Biochemist: The site on this Sphingomonadaceae response regulator is a largely helical surface where greasy methionines and aromatic rings lie beside acidic side chains. How does a nanobody cover the nonpolar parts without stranding the carboxylates?

The target is MTNTRNILVVEDEPLIAMMLEDFIDMMGHRIGAAVGSVADALAEIQAQSFDLAILDLNLGKETSWPVADALQDRGIPFVLATGGNLQAPSERHAGARTLTKPYTYENVQASIDALAGV

The starting nanobody is EVQLVESGGGVVQPGRSLRLSCAASGFNISSFRMHWVRQAPGKGLEWIGNISKSGRTYYNPSLKSLVTISRDDSTNTLYLQMNSLRAEDTAIYYCARLARIYDPLLGEYIYSYYWGKGTLVTVSS

In silico complex, binder last:
């Protein structure tokens, strides 16, 4: 039996988010929210509980660091998805777990498993 | 074989409503997350929303107040209700389902989507 996780997805490119949601669904997890902006992500974090988050670093004209801050404040584990370059994070997030885009079923599964302690 | 056939498009005046249909065959529509996407002339694909296996709906925030997705399991049909149509809603509308496809060039399975041929909606006065 799989242990169902309630997952926050933050990704501003809707077609990329679409496939990510399908992967998560195939793994037997729940998408608690899928949003494309810092503001919407912060609102969802205030409105409900998540077991983990997958957080695209770049959200168009903004970065997702404020969402990472809010997740860390709440003790919600997350991965930062990036296009293959390591960026100098804030000191707060220097050890943040990362996932290299493009999303594959395997790298999403590995990231979720690592966050869940499996 | 999996097939998706969109219908219900046409020319409509701004401010009007339109319901699009997606007839599915080769699978039970309630067994998969089903998506609506659209492509405006000269633009990329834009995701509209989806309906989960359990029937829960999720929408692009920019369209959330204008669209409703539903399905009828007895007719194996997905619907997109669009209200208050605007000129920028002119597009080809597609429904989509995740597909696992063998790629003979890579020698492995990849994930893609089954798509219909689309149905054109033109919003013009």
């Amino acid at each position: 039996m799989t242990n169902t996780r309630n997952i926050l997805v933050v990704e501003d490119e809707p077609l990329i988010a679409m496939m990510l949601e399908d992967f998560i669904d195939m793994m037997g997890h729940r998408i608690g929210a899928a949003v494309g902006s810092v503001a919407d992500a912060l609102a969802e974090i205030q409105a409900q509980s998540f077991d983990l988050a997958i957080l695209d670093l770049n959200l168009g004209k903004e970065t997702s660091w404020p969402v990472a801050d809010a997740l860390q404040d709440r003790g919600i584990p997350f991965v930062l998805a990036t296009g293959g370059n390591l960026q100098a994070p804030s000191e707060r997030h220097a050890g943040a777990r990362t996932l290299t885009k493009p999303y594959t079923y395997e790298n999403v599964q590995a990231s979720i498993d690592a966050l869940a302690g499996v | 074989e999996v097939q998706l056939v969109e219908s219900g498009g046409g020319v409509v005046q701004p401010g009007r409503s339109l319901r699009l249909s997606c007839a599915a065959s080769g699978f039970n529509i309630s067994s998969f997350r089903m998506h609506w996407v659209r492509q405006a002339p000269g633009k990329g694909l834009e995701w509209i929303g989806n309906i989960s296996k359990s029937g829960r709906t999720y929408y692009n925030p920019s369209l959330k107040s204008l669209v409703t997705i539903s399905r009828d399991d007895s007719t194996n049909t997905l619907y997109l209700q669009m209200n208050s149509l605007r000129a920028e809603d002119t597009a080809i509308y597609y429904c989509a389902r995740l597909a696992r496809i063998y790629d003979p060039l890579l020698g492995e399975y990849i994930y893609s989507y089954y798509w219909g041929k689309g149905t054109l909606v033109t919003v013009s006065s």

Structural biologist: Every structure and effect on binding here is computed by prediction, not measured. Numbering runs sequentially along each chain, without an antibody scheme. At the start, the binder's framework residues V37, L45 and W47 cover target P14, L15 and M18, while its CDR loops meet target E21, D22, D25 and the neighbouring nonpolar surface.

Biochemist: Is binding impaired by L98G in the binder's CDR3?

Structural biologist: Yes, severely, in the prediction. L98 rests against target D22, and with glycine no reliable complex emerges. Removing the side chain probably leaves a gap and may loosen the loop.

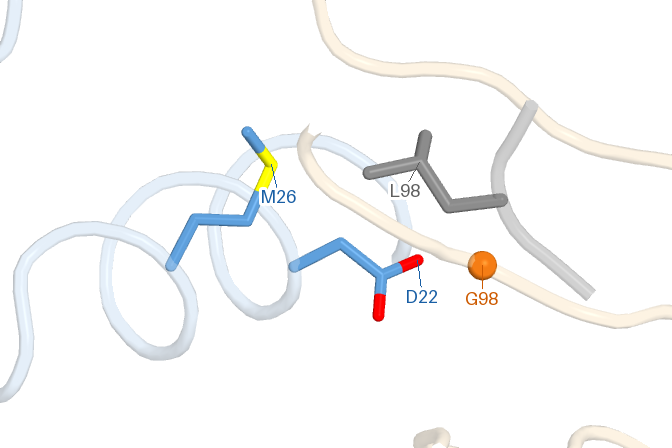
L98G overlaid on the earlier pose, with the old side chain gray, the new residue orange, and target D22 and M26 blue. Throughout, dashed lines are the polar contacts of just the one model drawn; the text goes by what most predictions agree on, which may be fewer bonds.

Biochemist: Are K53R in CDR2 and I101E in CDR3 tolerated together without loss of affinity?

Structural biologist: Yes, and predicted affinity even improves, so this variant becomes the current lead. Arginine keeps lysine's salt bridge to target D25 and adds a hydrogen bond to that residue's backbone. Binder position 101 has no consistent contact before or after. Arginine's broad, donor-rich tip is a plausible cause, but neither edit is tested alone.

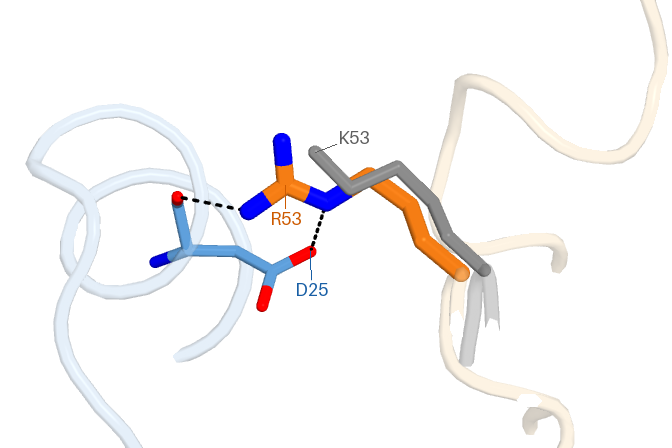
K53R beside target D25.

Biochemist: Any binding penalty from R100F in CDR3?

Structural biologist: Yes, a large predicted penalty. In the current lead R100 lies against target M26, whereas the variant has no dependable placement. A rigid ring may not fit where a flexible arginine does, even beside methionine.

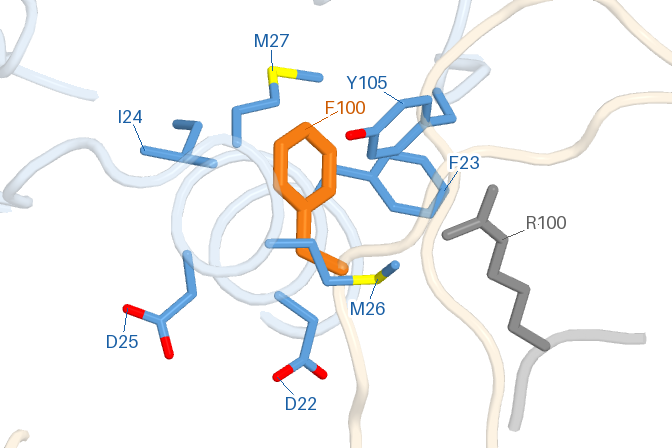
R100F overlaid on the earlier pose, with target residues including D22, D25 and M26.

Biochemist: Assess whether R56Y in CDR2 with Y113I in CDR3 damages binding.

Structural biologist: It does; modelled binding suffers badly, and the docking becomes uncertain. R56 only grazes target G32, but Y113 lies on target M18 and M19 and hydrogen-bonds to their backbone and to D22. Isoleucine's side chain cannot make those bonds, although either edit could contribute.

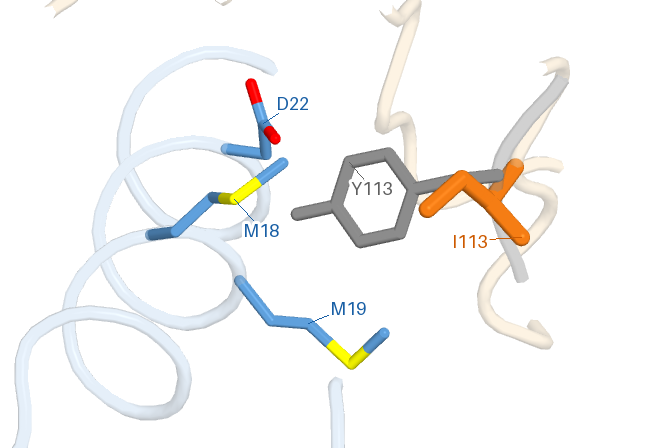
Y113I overlaid on the earlier pose, near target M18, M19 and D22.

Biochemist: Is binding impaired by S112N with Y113D, both in CDR3?

Structural biologist: Yes, heavily, with no convincing complex predicted. S112 merely brushes target M19. Aspartate at 113 removes the ring and would put negative charge near target D22, a likely difficulty that cannot be separated from S112N.

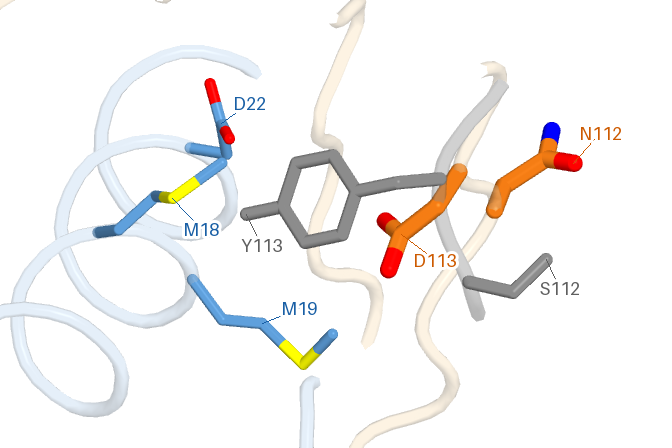
Y113D and S112N overlaid on the earlier pose, near target M18, M19 and D22.

Biochemist: Is Y111L, in CDR3, tolerated without loss of affinity?

Structural biologist: No, predicted affinity falls steeply. Y111 nestles against target F23, M26 and Y105, and leucine leaves the binder without a clear position. Hydrophobicity alone seems insufficient for this patch, which may need a broad, flat ring.

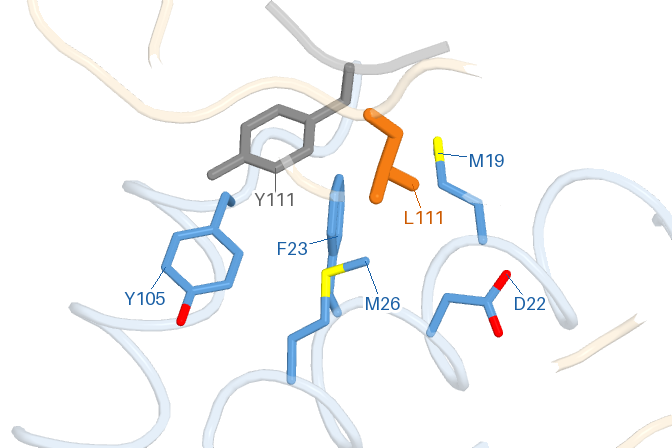
Y111L with target residues including F23, M26 and Y105.

Biochemist: Any binding penalty from R33N in CDR1 together with Y113L?

Structural biologist: Yes, a heavy one in the model, which finds no trustworthy arrangement. Asparagine lacks the charge for R33's salt bridge to target D25, and leucine lacks the hydroxyl that Y113 offers target D22. Two acids would lose partners, and either loss could matter.

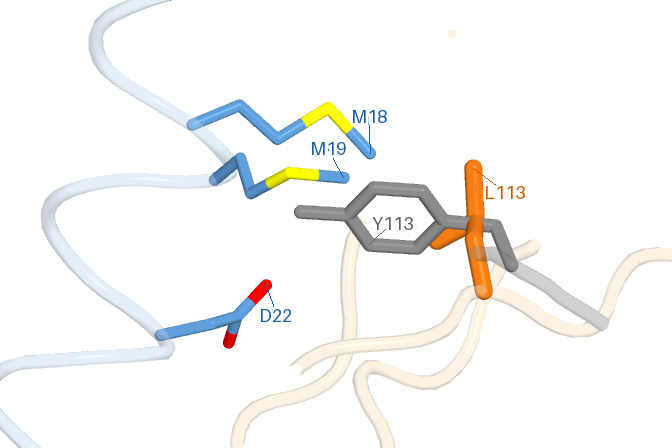
Y113L overlaid on the earlier pose, near target M18, M19 and D22.

Biochemist: Assess whether H35M in CDR1 with S112Y damages binding.

Structural biologist: It does; predicted binding suffers greatly, and the new contacts are unresolved. H35 touches target M18 and hydrogen-bonds to D22. Methionine could plausibly replace the packing but not the bond, while tyrosine at 112 may crowd target M19.

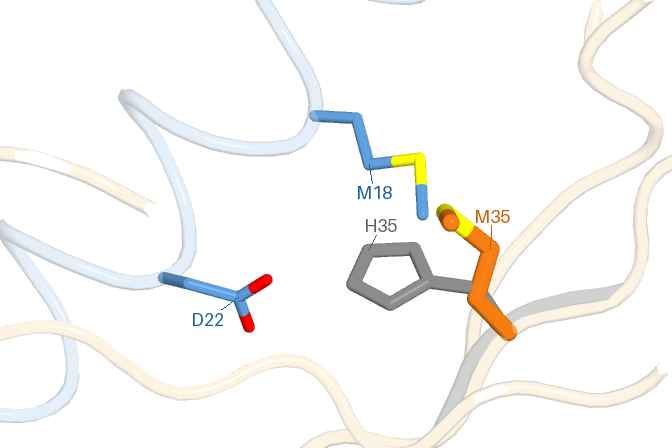
H35M overlaid on the earlier pose, near target M18 and D22.

Biochemist: Is binding impaired by R53L with Y111Q?

Structural biologist: Yes, it is predicted to be far weaker, with no settled binding mode. Leucine cannot keep R53's salt bridge and backbone hydrogen bond with target D25. Glutamine removes the ring facing target F23, M26 and Y105. Their separate costs are unknown.

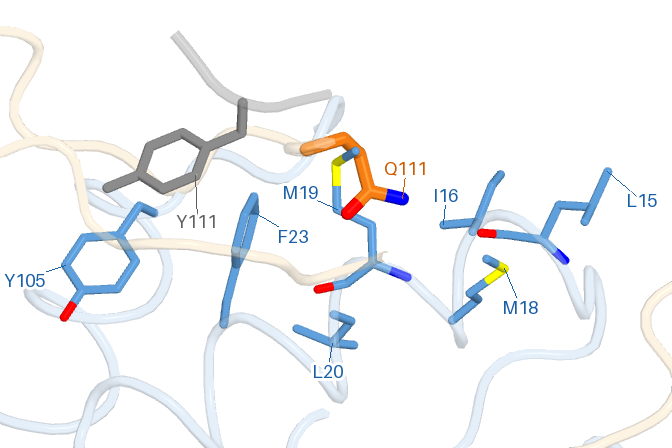
Y111Q overlaid on the earlier pose, with target residues including M19, F23 and Y105.

Biochemist: Is Y113H alone tolerated without loss of affinity?

Structural biologist: No, much of the computed affinity is lost, along with any reliable pose. This isolates binder position 113. Histidine is aromatic and can hydrogen-bond, but is probably too short to cover target M18 and M19 while reaching D22.

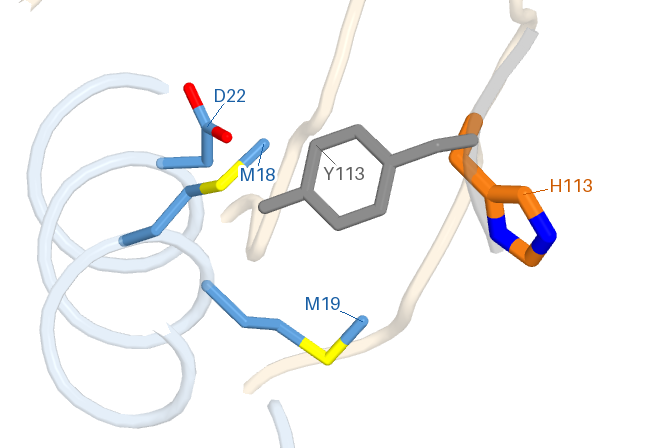
Y113H overlaid on the earlier pose, near target M18, M19 and D22.

Biochemist: Any binding penalty from R100W with Y113W?

Structural biologist: Yes, a large one is expected, and the complex is poorly defined. Tryptophan may be too bulky where R100 meets target M26, or where Y113 fits against target M18, M19 and D22. It also lacks tyrosine's hydroxyl.

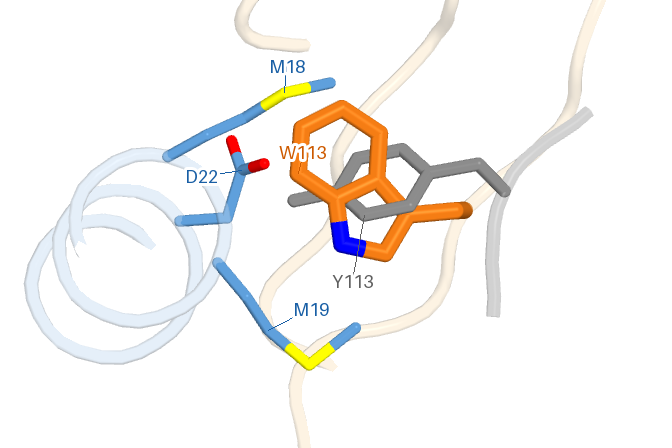
Y113W overlaid on the earlier pose, near target M18, M19 and D22.

Biochemist: Assess whether H35R with Y111L damages binding.

Structural biologist: It does; modelled binding drops sharply, leaving no credible docking. Arginine might suit target D22 by charge, yet be too long for histidine's place beside target M18. Since Y111L is very costly by itself, this says little about H35R.

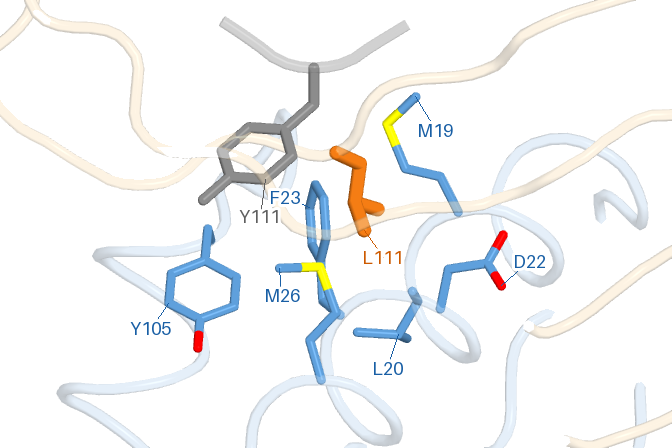
Y111L overlaid on the earlier pose, with target residues including F23, M26 and Y105.

Biochemist: Is binding impaired by Y58Q in CDR2?

Structural biologist: Not at all; predicted binding is greatly enhanced. Y58Q joins K53R and I101E in the current lead. Tyrosine hydrogen-bonds to the backbone of target I31, whereas glutamine only skims target E21 and A34. Elsewhere, binder R33 gains packing and a salt bridge with target E21, and binder Y113 gains packing against target D22, while binder L45 loses contact with target L15. The smaller side chain may let the nanobody settle better against the acidic helix.

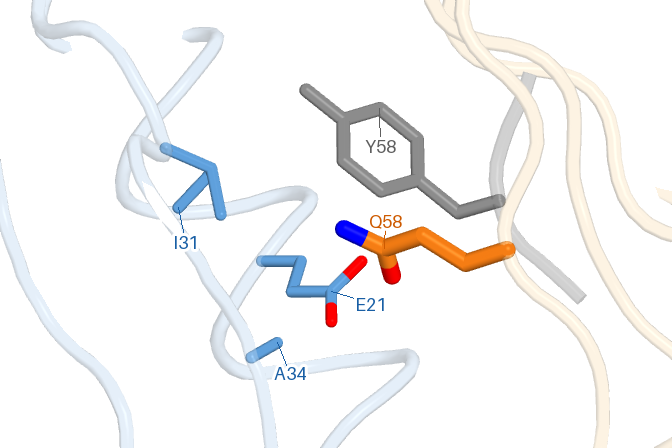
Y58Q with target E21, I31 and A34.

Biochemist: Are R100T and Y113I tolerated together without loss of affinity?

Structural biologist: No, predicted affinity is far below the current lead's, and the binder's placement is doubtful. Threonine may be too short to reach target M26 as R100 does. Isoleucine forfeits Y113's hydrogen bonds to target D22 and the M19 backbone. Neither edit can be singled out.

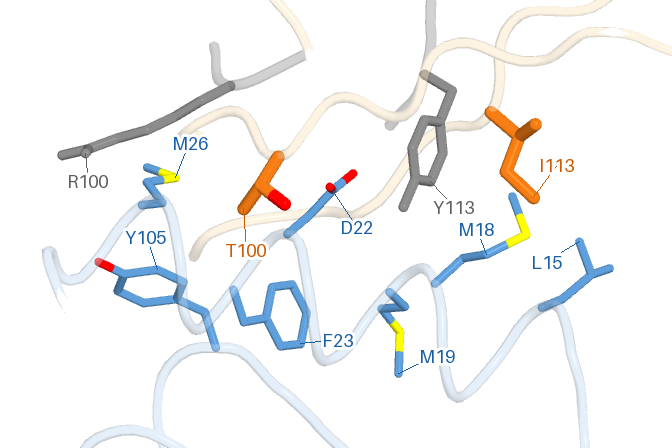
Y113I and R100T with target residues including M18, M19, D22 and M26.

Biochemist: Any binding penalty from Y113F?

Structural biologist: Yes, a clear predicted penalty, though the complex holds. Phenylalanine still covers target M18 and M19, but loses both hydrogen bonds and the packing against D22. Binder R33, H35 and W47 also lose packing against target E21, D22 and P14, respectively. New contacts from binder L45, R56 and Q58 to target L15, R30 and I31 do not compensate. I infer that the ring supports the pose and the hydroxyl secures it.

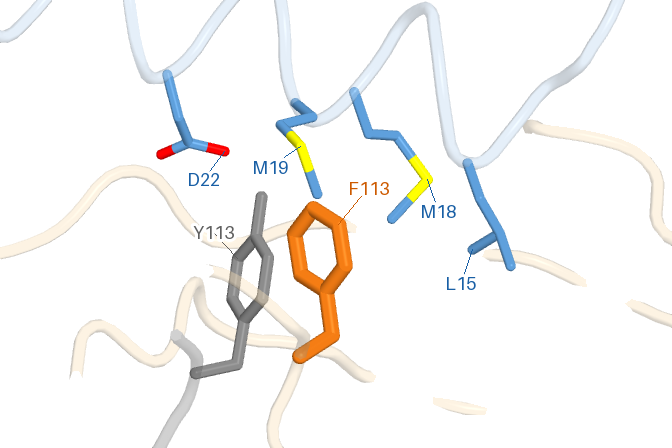
Y113F with target L15, M18, M19 and D22.

Biochemist: Assess whether Y111H damages binding.

Structural biologist: It does; computed binding suffers. Histidine touches target F23, M26 and Y105 just as tyrosine does, so the contacts don't explain the decline. A smaller, more polar ring may cover this patch less well.

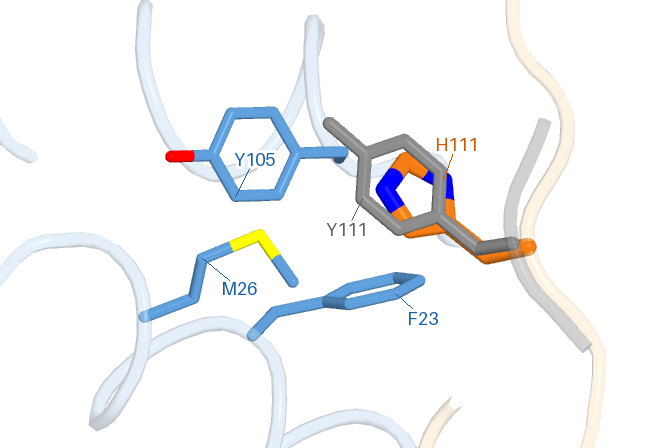
Y111H with target F23, M26 and Y105.

Biochemist: Which variant ranks highest overall?

Structural biologist: The one carrying K53R, Y58Q and I101E. It is predicted to bind far better than the start, with a confidently modelled interface.

Its sequence is EVQLVESGGGVVQPGRSLRLSCAASGFNISSFRMHWVRQAPGKGLEWIGNISRSGRTQYNPSLKSLVTISRDDSTNTLYLQMNSLRAEDTAIYYCARLAREYDPLLGEYIYSYYWGKGTLVTVSS

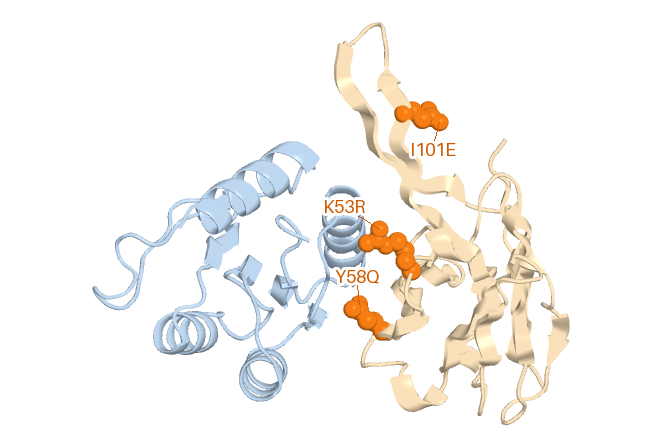
The whole final complex, with the target pale blue, the binder pale orange, and side chains that differ from the start as orange spheres.

Biochemist: So what does this target want from a binder?

Structural biologist: The predictions favor two CDR3 tyrosines. Y113 covers target M18 and M19 while hydrogen-bonding to D22, and Y111 lays a broad ring against target F23, M26 and Y105. Binder L98 supplies aliphatic packing against target D22 and M26, binder R100 lays a long, flexible chain on that methionine, and framework V37 and W47 cover target M18.

Around that core, the favored design meets the acids with donors and positive charge: binder R33 with target E21 and D25, R53 with D25, H35 with D22, and N50 with E21, although no single edit isolates these. At binder position 58, glutamine is preferred to tyrosine, despite giving up a hydrogen bond.

The predictions argue against glycine at 98, phenylalanine at 100, and replacing either CDR3 tyrosine at 111 or 113, even with another ring. They favor close nonpolar packing with a polar partner for each of the three carboxylates.